# Sequence changes in a nanobody against a DUF7124 domain-containing protein

The target is a DUF7124 domain-containing protein from Halobacteria.

Target sequence: MSITGGSDGGEMTLAFSLAAIERLADPKAALEDARQWSRHVGVVDHDRSGVERVVEAHDLPQDYDLGDLDIWLALEGIRDDADTPRYVYVATTEDDRRPADFLDWEFQLVGDAAERAGWPLAEDDEE

Starting nanobody, numbered sequentially along the chain: EVQLVESGGGVVQPGGSLRLSCAASGFTFSISTMNWYRQAAGIERELIASIKSDGATYYVDSVKGRFTISRDNSENTMYLQMNSLRAEDTGLYYCAAPDPSSKKTRKGLKLYWGQGTLVTVSS

Computed backbone of the complex, before any changes:
């Protein structure tokens, strides 16, 4: 396992919730794009089997191996180990902002992050 | 070897109070973030409160204002003061900490759990 993914010159450690990944039309392209300017990129969610399944199914960049940790302990562990000036957590609801802030992660809604980065969103119909 | 031992659970009436303790050993408590989780029957374990080494605290909305997490680094003990207890607070309460010997990003962090202490709020 390795945590050395991403660009040496990147200023960010970037984490996406599973729900955020599912809002992206092409999550592989989005995460590969992000890896060009973020040192570390990956998916962090409470549903670890879901993370593993989605990462494999889409062949996503995944710089994090977080074992059995819940999302918040995982984000804490990543912050303790990484060496970037910014830590950004991308998710889908404002309810995640307070715990992210507590762990010293900047919080962004996936819609805002996608608009800023130019990543297309999936259609959010009533499936 | 890491050990986390919860105590202080019991049966209490709605509106009552309990104080839980988590005695920790086998790691450097004073620099670790410590956490309380609870598990009600048929529900996944959920984080309810956390306290950083510098004393900063976090609470989920369902307990905010009713529960107070604290720590005593000289005693290697974390506490949870639970006030205004409700039937919905019934469950097993666990303390948790990351394994300080794991390489947090290489093999995945492991979380050490206590055995839990049961809180029953009788209606």
């Amino acid at each position: 396992m390795s945590i050395t993914g991403g660009s040496d010159g990147g200023e960010m450690t970037l984490a996406f919730s599973l729900a955020a990944i599912e809002r992206l039309a092409d999550p592989k392209a989005a995460l590969e794009d992000a890896r060009q300017w973020s040192r570390h990129v990956g998916v962090v969610d409470h549903d670890r089997s879901g993370v593993e399944r989605v990462v494999e199914a889409h062949d996503l960049p995944q710089d994090y191996d977080l074992g059995d940790l819940d999302i918040w302990l995982a984000l804490e562990g990543i912050r303790d180990d990484a060496d970037t000036p910014r830590y950004v957590y991308v998710a889908t609801t404002e309810d995640d902002r307070r715990p992210a802030d507590f762990l010293d992660w900047e919080f962004q809604l996936v819609g805002d992050a996608a608009e800023r980065a130019g990543w297309p969103l999936a259609e959010d119909d009533e499936e | 070897e890491v050990q986390l031992v919860e105590s202080g659970g019991g049966v209490v009436q709605p509106g009552g109070s309990l104080r839980l303790s988590c005695a920790a050993s086998g790691f450097t408590f004073s620099i670790s973030t410590m956490n309380w989780y609870r598990q009600a029957a048929g529900i996944e374990r959920e984080l309810i409160a956390s306290i950083k080494s510098d004393g900063a605290t976090y609470y989920v909305d369902s307990v905010k204002g009713r529960f107070t997490i604290s720590r005593d680094n000289s005693e290697n003990t974390m506490y949870l003061q639970m006030n205004s207890l409700r039937a919905e607070d019934t469950g097993l309460y666990y303390c948790a900490a990351p394994d300080p010997s794991s390489k947090k990003t290489r093999k995945g962090l492991k979380l050490y759990w206590g055995q839990g202490t049961l809180v029953t709020v009788s209606s």

All structures and binding effects here are computed predictions, and none is measured.

## Y to N at position 58

The binder's Y58, in CDR2, rests against the target's R98, P99 and F102. Is predicted binding diminished in the mutant with Y to N at position 58?

Result: Yes, diminished. The mutant has no reliable modelled pose. Asparagine is small and polar, and probably cannot replace the broad surface of the tyrosine ring.

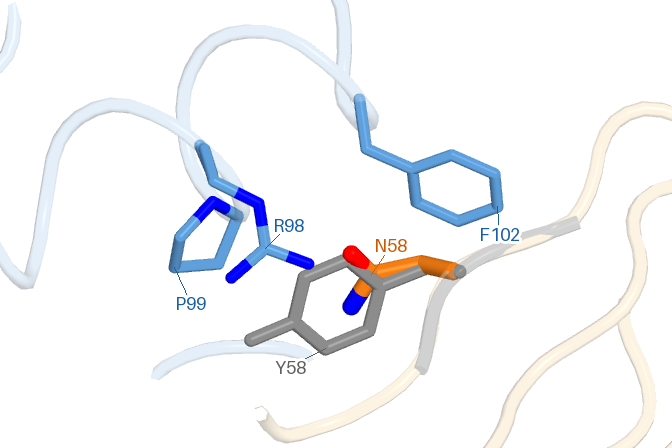
Y to N at position 58, overlaid on the parent's pose, with the old side chain gray, the new one orange and target R98, P99 and F102 blue. The close-ups each come from a single predicted structure, whose polar contacts are dashed; only those that persist from model to model count as bonds in the text.

## K to S at position 52

The binder's K52, also in CDR2, forms a salt bridge with target D104, lies against target F102 and hydrogen bonds to that residue's backbone. Would K to S at position 52 hurt how the binder sticks?

Result: Yes, it is predicted to hurt. No dependable pose emerges. Serine has neither lysine's reach nor its charge, which likely costs these interactions.

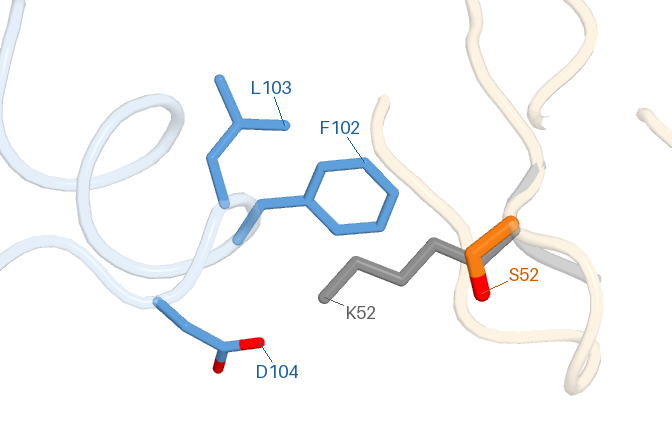
K to S at position 52, overlaid on the parent's pose, with target F102, L103 and D104.

## K to N at position 52

The parent sequence still has K52, whose amino group pairs with target D104 and the backbone of F102. Is K to N at position 52 a predicted upgrade for binding?

Result: No, it is a predicted downgrade, and the binder's placement is uncertain. Asparagine can donate hydrogen bonds, but a short, neutral amide seems a poor substitute for a long, charged side chain.

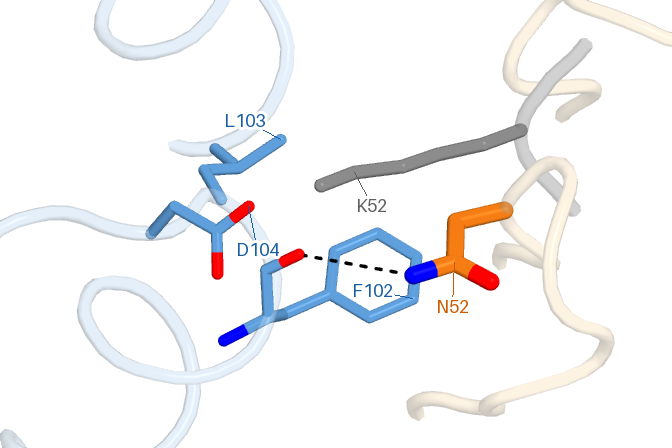
K to N at position 52, beside target F102, L103 and D104.

## K to F at position 52

Besides making polar contacts, the binder's K52 presses against target F102. How is predicted binding affected by K to F at position 52?

Result: Negatively. Two phenylalanines could in principle stack, but no convincing pose supports that here. Any ring contact apparently fails to repay the loss of the salt bridge and hydrogen bond.

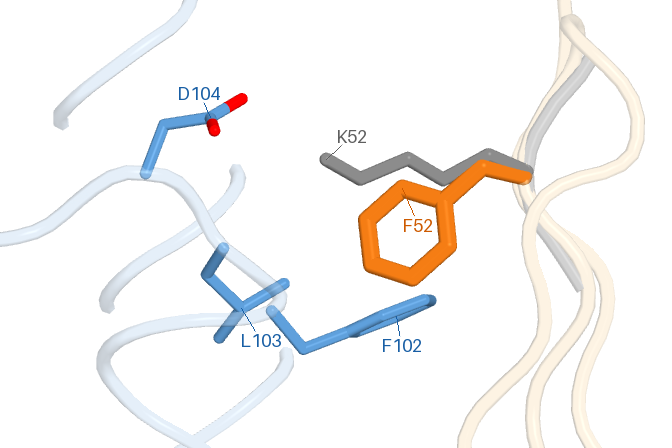
K to F at position 52, placed on the parent's pose near target F102, L103 and D104.

## K to L at position 52

The binder's K52 has a hydrocarbon stem and a charged tip, and touches target F102 and D104. With K to L at position 52, in which direction, if any, does predicted binding move?

Result: Downward: predicted binding deteriorates, and the new contacts cannot be assigned with confidence. Leucine supplies hydrocarbon alone, which suggests that lysine's charged tip matters.

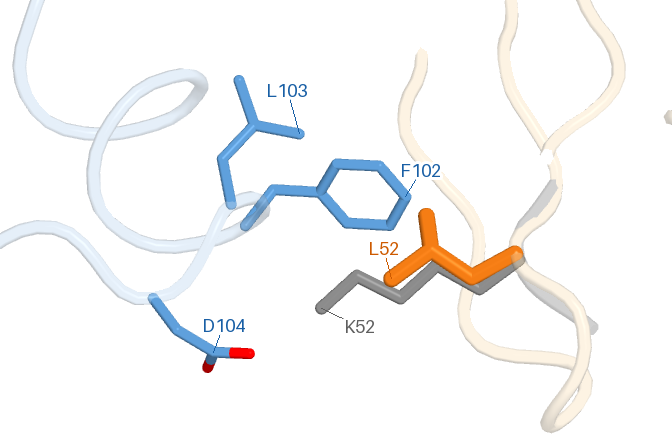
K to L at position 52, placed on the parent's pose near target F102, L103 and D104.

## Y to R at position 58

The binder's Y58 covers the target's helical patch of R98, P99 and F102. Is predicted binding diminished by Y to R at position 58?

Result: Yes, diminished, with no trustworthy pose. Arginine has a flat end group, but it is flexible and would bring positive charge near target R98. Both may count against it.

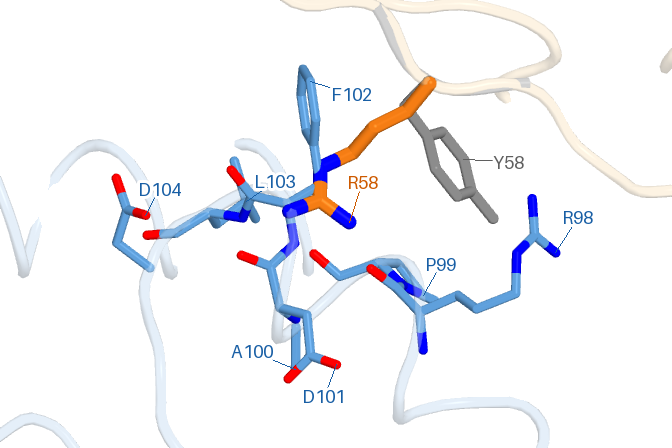
Y to R at position 58, overlaid on the parent's pose, with target residues R98 through D104.

## Y to M at position 58

The binder's Y58 meets the target's nonpolar P99 and F102 as well as R98. Is Y to M at position 58 a predicted gain, loss or wash?

Result: A loss. The modelled complex is too uncertain to show new contacts. Methionine is hydrophobic, so the patch seems to need something more, perhaps a rigid, flat shape.

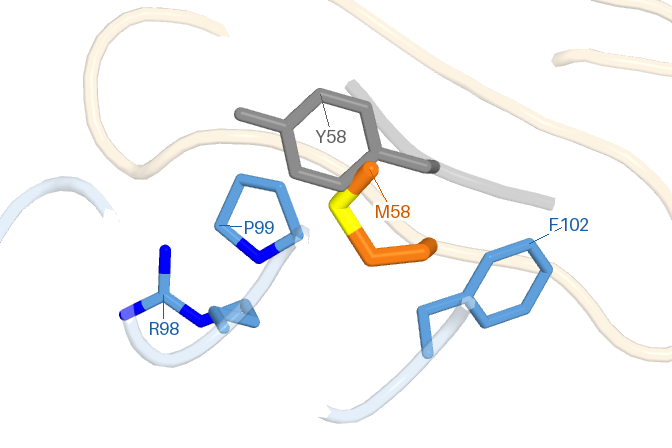
Y to M at position 58, beside target R98, P99 and F102.

## Y to K at position 58

The parent sequence retains Y58 against target R98, P99 and F102. Would Y to K at position 58 hurt the binder's hold on the target?

Result: Yes, it is predicted to hurt, and the mutant finds no clear pose. Lysine lacks a ring and may be repelled by target R98. The starting nanobody remains the parent sequence.

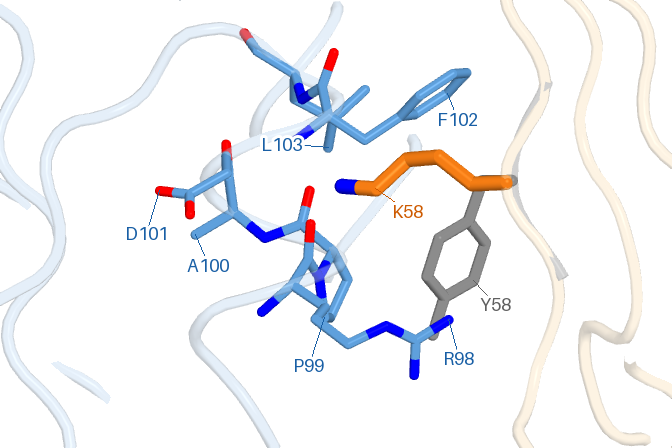
Y to K at position 58, overlaid on the parent's pose, with target residues R98 through L103.

## T to I at position 105

The binder's T105, in CDR3, only grazes target D81. Is T to I at position 105 a predicted upgrade over the parent sequence?

Result: Yes, it is a predicted upgrade, and I105 is carried forward. Isoleucine nestles among target H40, Y64, D81 and A82, while its backbone hydrogen bonds to D81 and to the backbone of D65. A larger, nonpolar side chain probably fills this site and steadies the loop.

Elsewhere, binder N35 replaces T33 as the hydrogen bond partner of target E76. Binder Y37 trades packing against target L73 for a hydrogen bond to its backbone, and binder P98 reaches target G77.

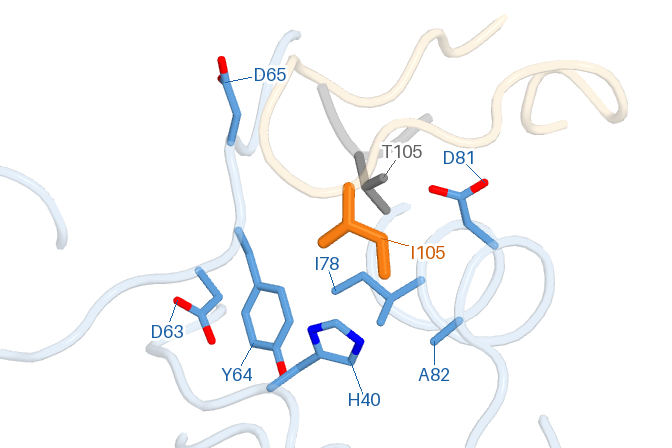
T to I at position 105, among target H40, Y64, D65, I78, D81 and A82.

## Y to H at position 58

In the parent sequence, now carrying I105, Y58 still leans on target R98, P99 and F102. How is predicted binding affected by Y to H at position 58?

Result: Negatively, by a large margin, with no reliable pose. Histidine is aromatic, but its smaller, more polar ring presumably covers this patch poorly.

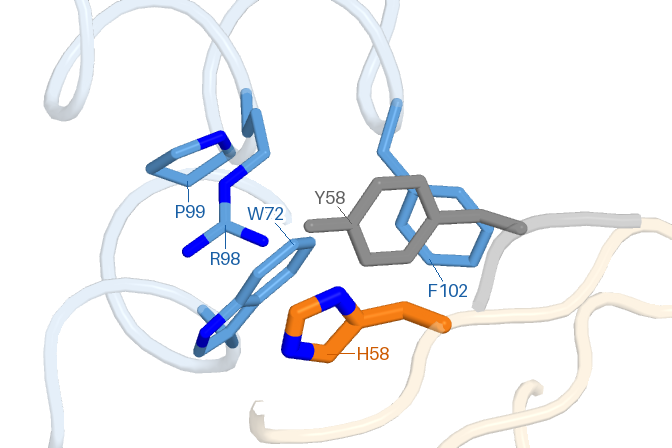
Y to H at position 58, with target W72, R98, P99 and F102.

## Y to D at position 58

The target residues touching binder Y58 include the positively charged R98. Which way, if any, does predicted binding move with Y to D at position 58?

Result: Sharply downward. Aspartate might pair with arginine in principle, but no credible pose shows this. Losing the ring and putting a charge beside nonpolar surface probably outweigh any attraction.

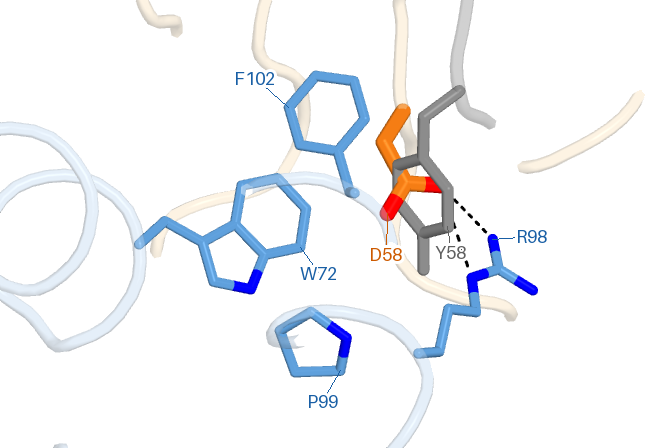
Y to D at position 58, with target W72, R98, P99 and F102.

## P to L at position 98

The binder's P98, in CDR3, sits on a target helix at L73, E76 and G77. Is predicted binding diminished in the mutant with P to L at position 98?

Result: No, it is predicted to be enhanced, and L98 joins the parent sequence. Leucine contacts target L73 and E76. Binder Y37 returns to packing against target L73 in place of its hydrogen bond there, and binder N35 loses its bond to target E76. Binder Y58 exchanges target P99 for W72, and binder I105 adds target I78. The benefit may come from this wider resettling of nonpolar contacts, since leucine itself gains no new partner.

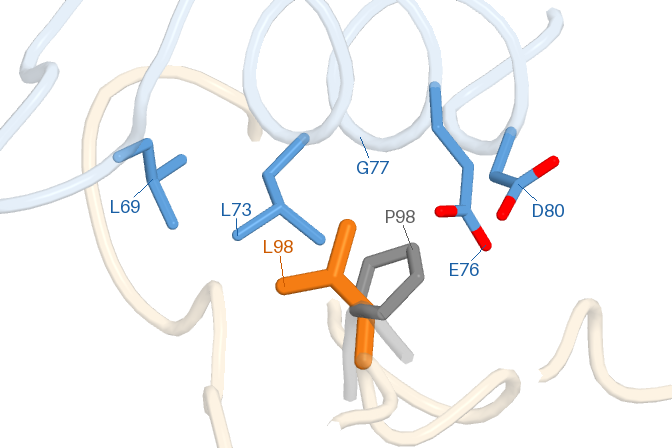
P to L at position 98, with target L69, L73, E76, G77 and D80.

## L to A at position 111

The binder's L111, in CDR3, lies against target L69 and L73. Is L to A at position 111 a predicted gain, loss or wash?

Result: A gain, and A111 is kept. Alanine hardly reaches either leucine, but other binder residues step in: L98 meets target L69, W113 meets target L73, and L109 forms a backbone-to-backbone hydrogen bond with target D65. Removing bulk likely lets the surrounding residues seat more closely.

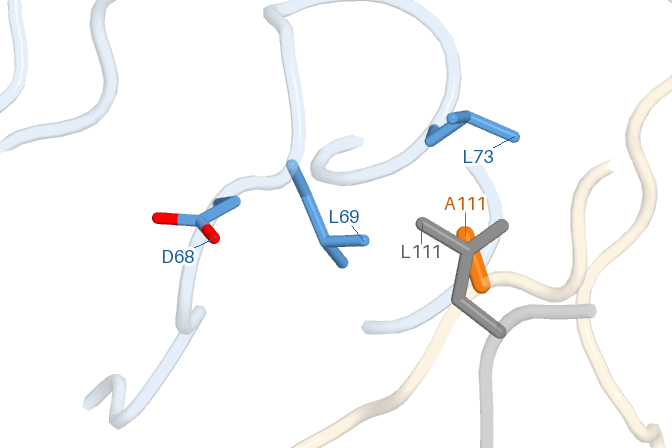
L to A at position 111, near target D68, L69 and L73.

## I to L at position 105

The binder's I105 now touches target H40, Y64, I78 and D81, and its backbone bonds to target D65 and D81. Would I to L at position 105 hurt binding?

Result: No, no real effect is predicted. Leucine preserves these contacts and adds target A82, so the site appears to accept either branching pattern. The parent sequence keeps I105.

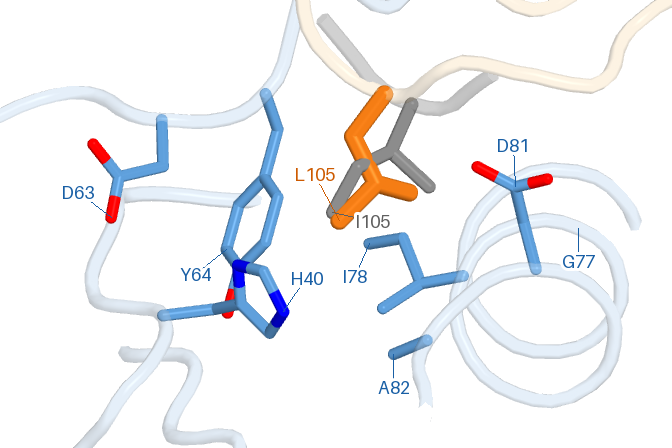
I to L at position 105, among target H40, Y64, I78, D81 and A82.

## Y to F at position 58

The binder's Y58 now rests against target W72, R98 and F102. Is Y to F at position 58 a predicted upgrade over the parent sequence?

Result: No, it is a sideways move, and Y58 stays. Phenylalanine has the same partners, and binder K103 picks up a contact with target D81. The six-membered aromatic ring seems to be what matters, with the hydroxyl dispensable.

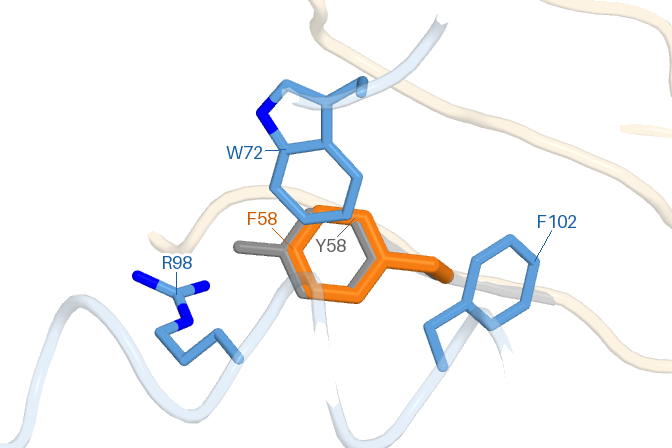
Y to F at position 58, beside target W72, R98 and F102.

## Y to P at position 58

The binder's Y58 contacts target W72 and R98, and shares target F102 with binder K52. How is predicted binding affected by Y to P at position 58?

Result: Very negatively. Proline touches only target F102, and binder K52 loses its hold on both F102 and D104. New polar contacts from binder T33, N35 and E46 to target D80, E76 and R98, respectively, do not compensate. Proline removes the aromatic ring and constrains the backbone, which may dislodge CDR2 more broadly.

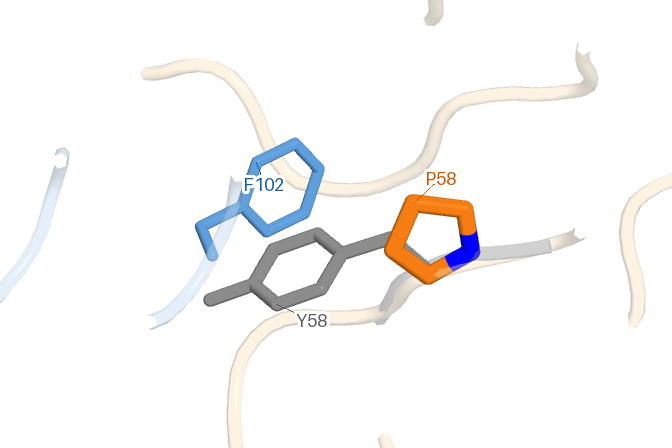
Y to P at position 58 near target F102, with the parent overlaid on the mutant's pose.

## K to S at position 52, alongside L98, I105 and A111

In the current parent sequence, K52 still engages target F102 and D104. In which direction, if any, does K to S at position 52 move predicted binding in this setting?

Result: Steeply downward. Serine makes no lasting contact with the target. The changes in CDR3 apparently cannot make up for losing lysine's interactions, and K52 stays.

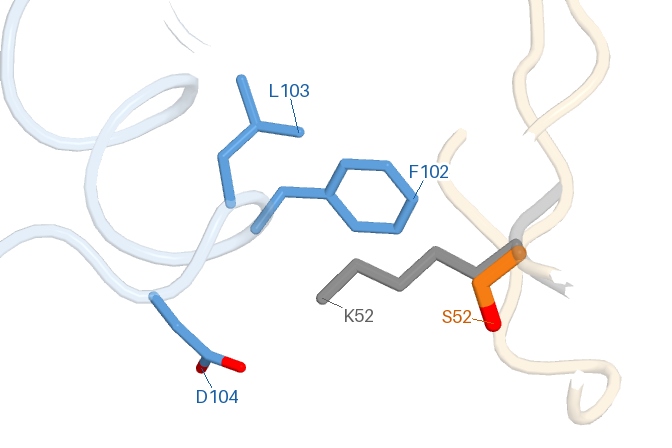
K to S at position 52, beside target F102, L103 and D104.

## K to R at position 107

The binder's K107, in CDR3, just brushes target D65. Is predicted binding diminished by K to R at position 107?

Result: No, it is predicted to stay about the same, and K107 is retained. Arginine also makes only glancing contact, although the backbone of binder G108 gains a hydrogen bond to target D65. Exchanging positive side chains at the edge of the interface probably alters little.

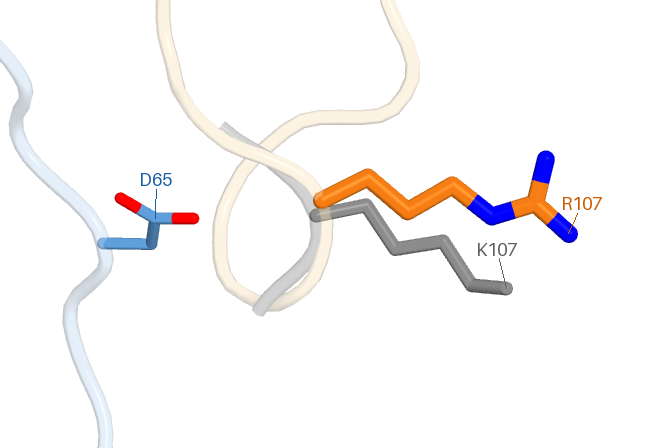
K to R at position 107, near target D65.

## Which design ranks highest, and what does this target want?

The best design carries T to I at position 105, P to L at position 98 and L to A at position 111. Its predicted binding is far better than that of the starting nanobody, and its interface is modelled with confidence.

Final sequence: EVQLVESGGGVVQPGGSLRLSCAASGFTFSISTMNWYRQAAGIERELIASIKSDGATYYVDSVKGRFTISRDNSENTMYLQMNSLRAEDTGLYYCAALDPSSKKIRKGLKAYWGQGTLVTVSS

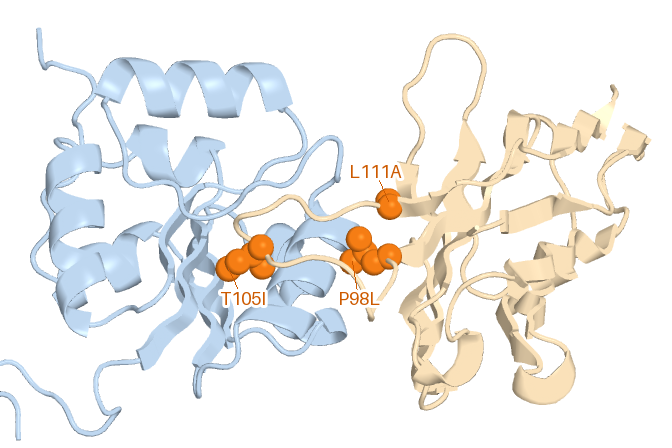
The whole final complex, with the target pale blue, the binder pale orange and the side chains that differ from the start as orange spheres.

In CDR2, the predictions favor lysine at position 52, reaching target F102 and D104, and tyrosine or phenylalanine at position 58, against target W72, R98 and F102.

In CDR3, they favor isoleucine or leucine at position 105, in the site lined by target H40, Y64, I78 and D81. They also favor leucine at position 98 against target L69, L73 and E76, and, with that leucine present, a small alanine at position 111. Position 107 accepts lysine or arginine.

The modelled interface also includes binder Y37 on target D70 and L73, binder L47 on target W72, and binder L109 on target L69, G77 and I78. Binder D61 and R106 form salt bridges with target R98 and D63, respectively. No mutant tests these binder positions.

The predictions argue against short polar or purely hydrophobic replacements for the binder's K52, and against charged, flexible or smaller residues at position 58, including histidine and proline. Overall, they favor keeping both CDR2 anchors and placing nonpolar bulk in CDR3 only where the target has room for it.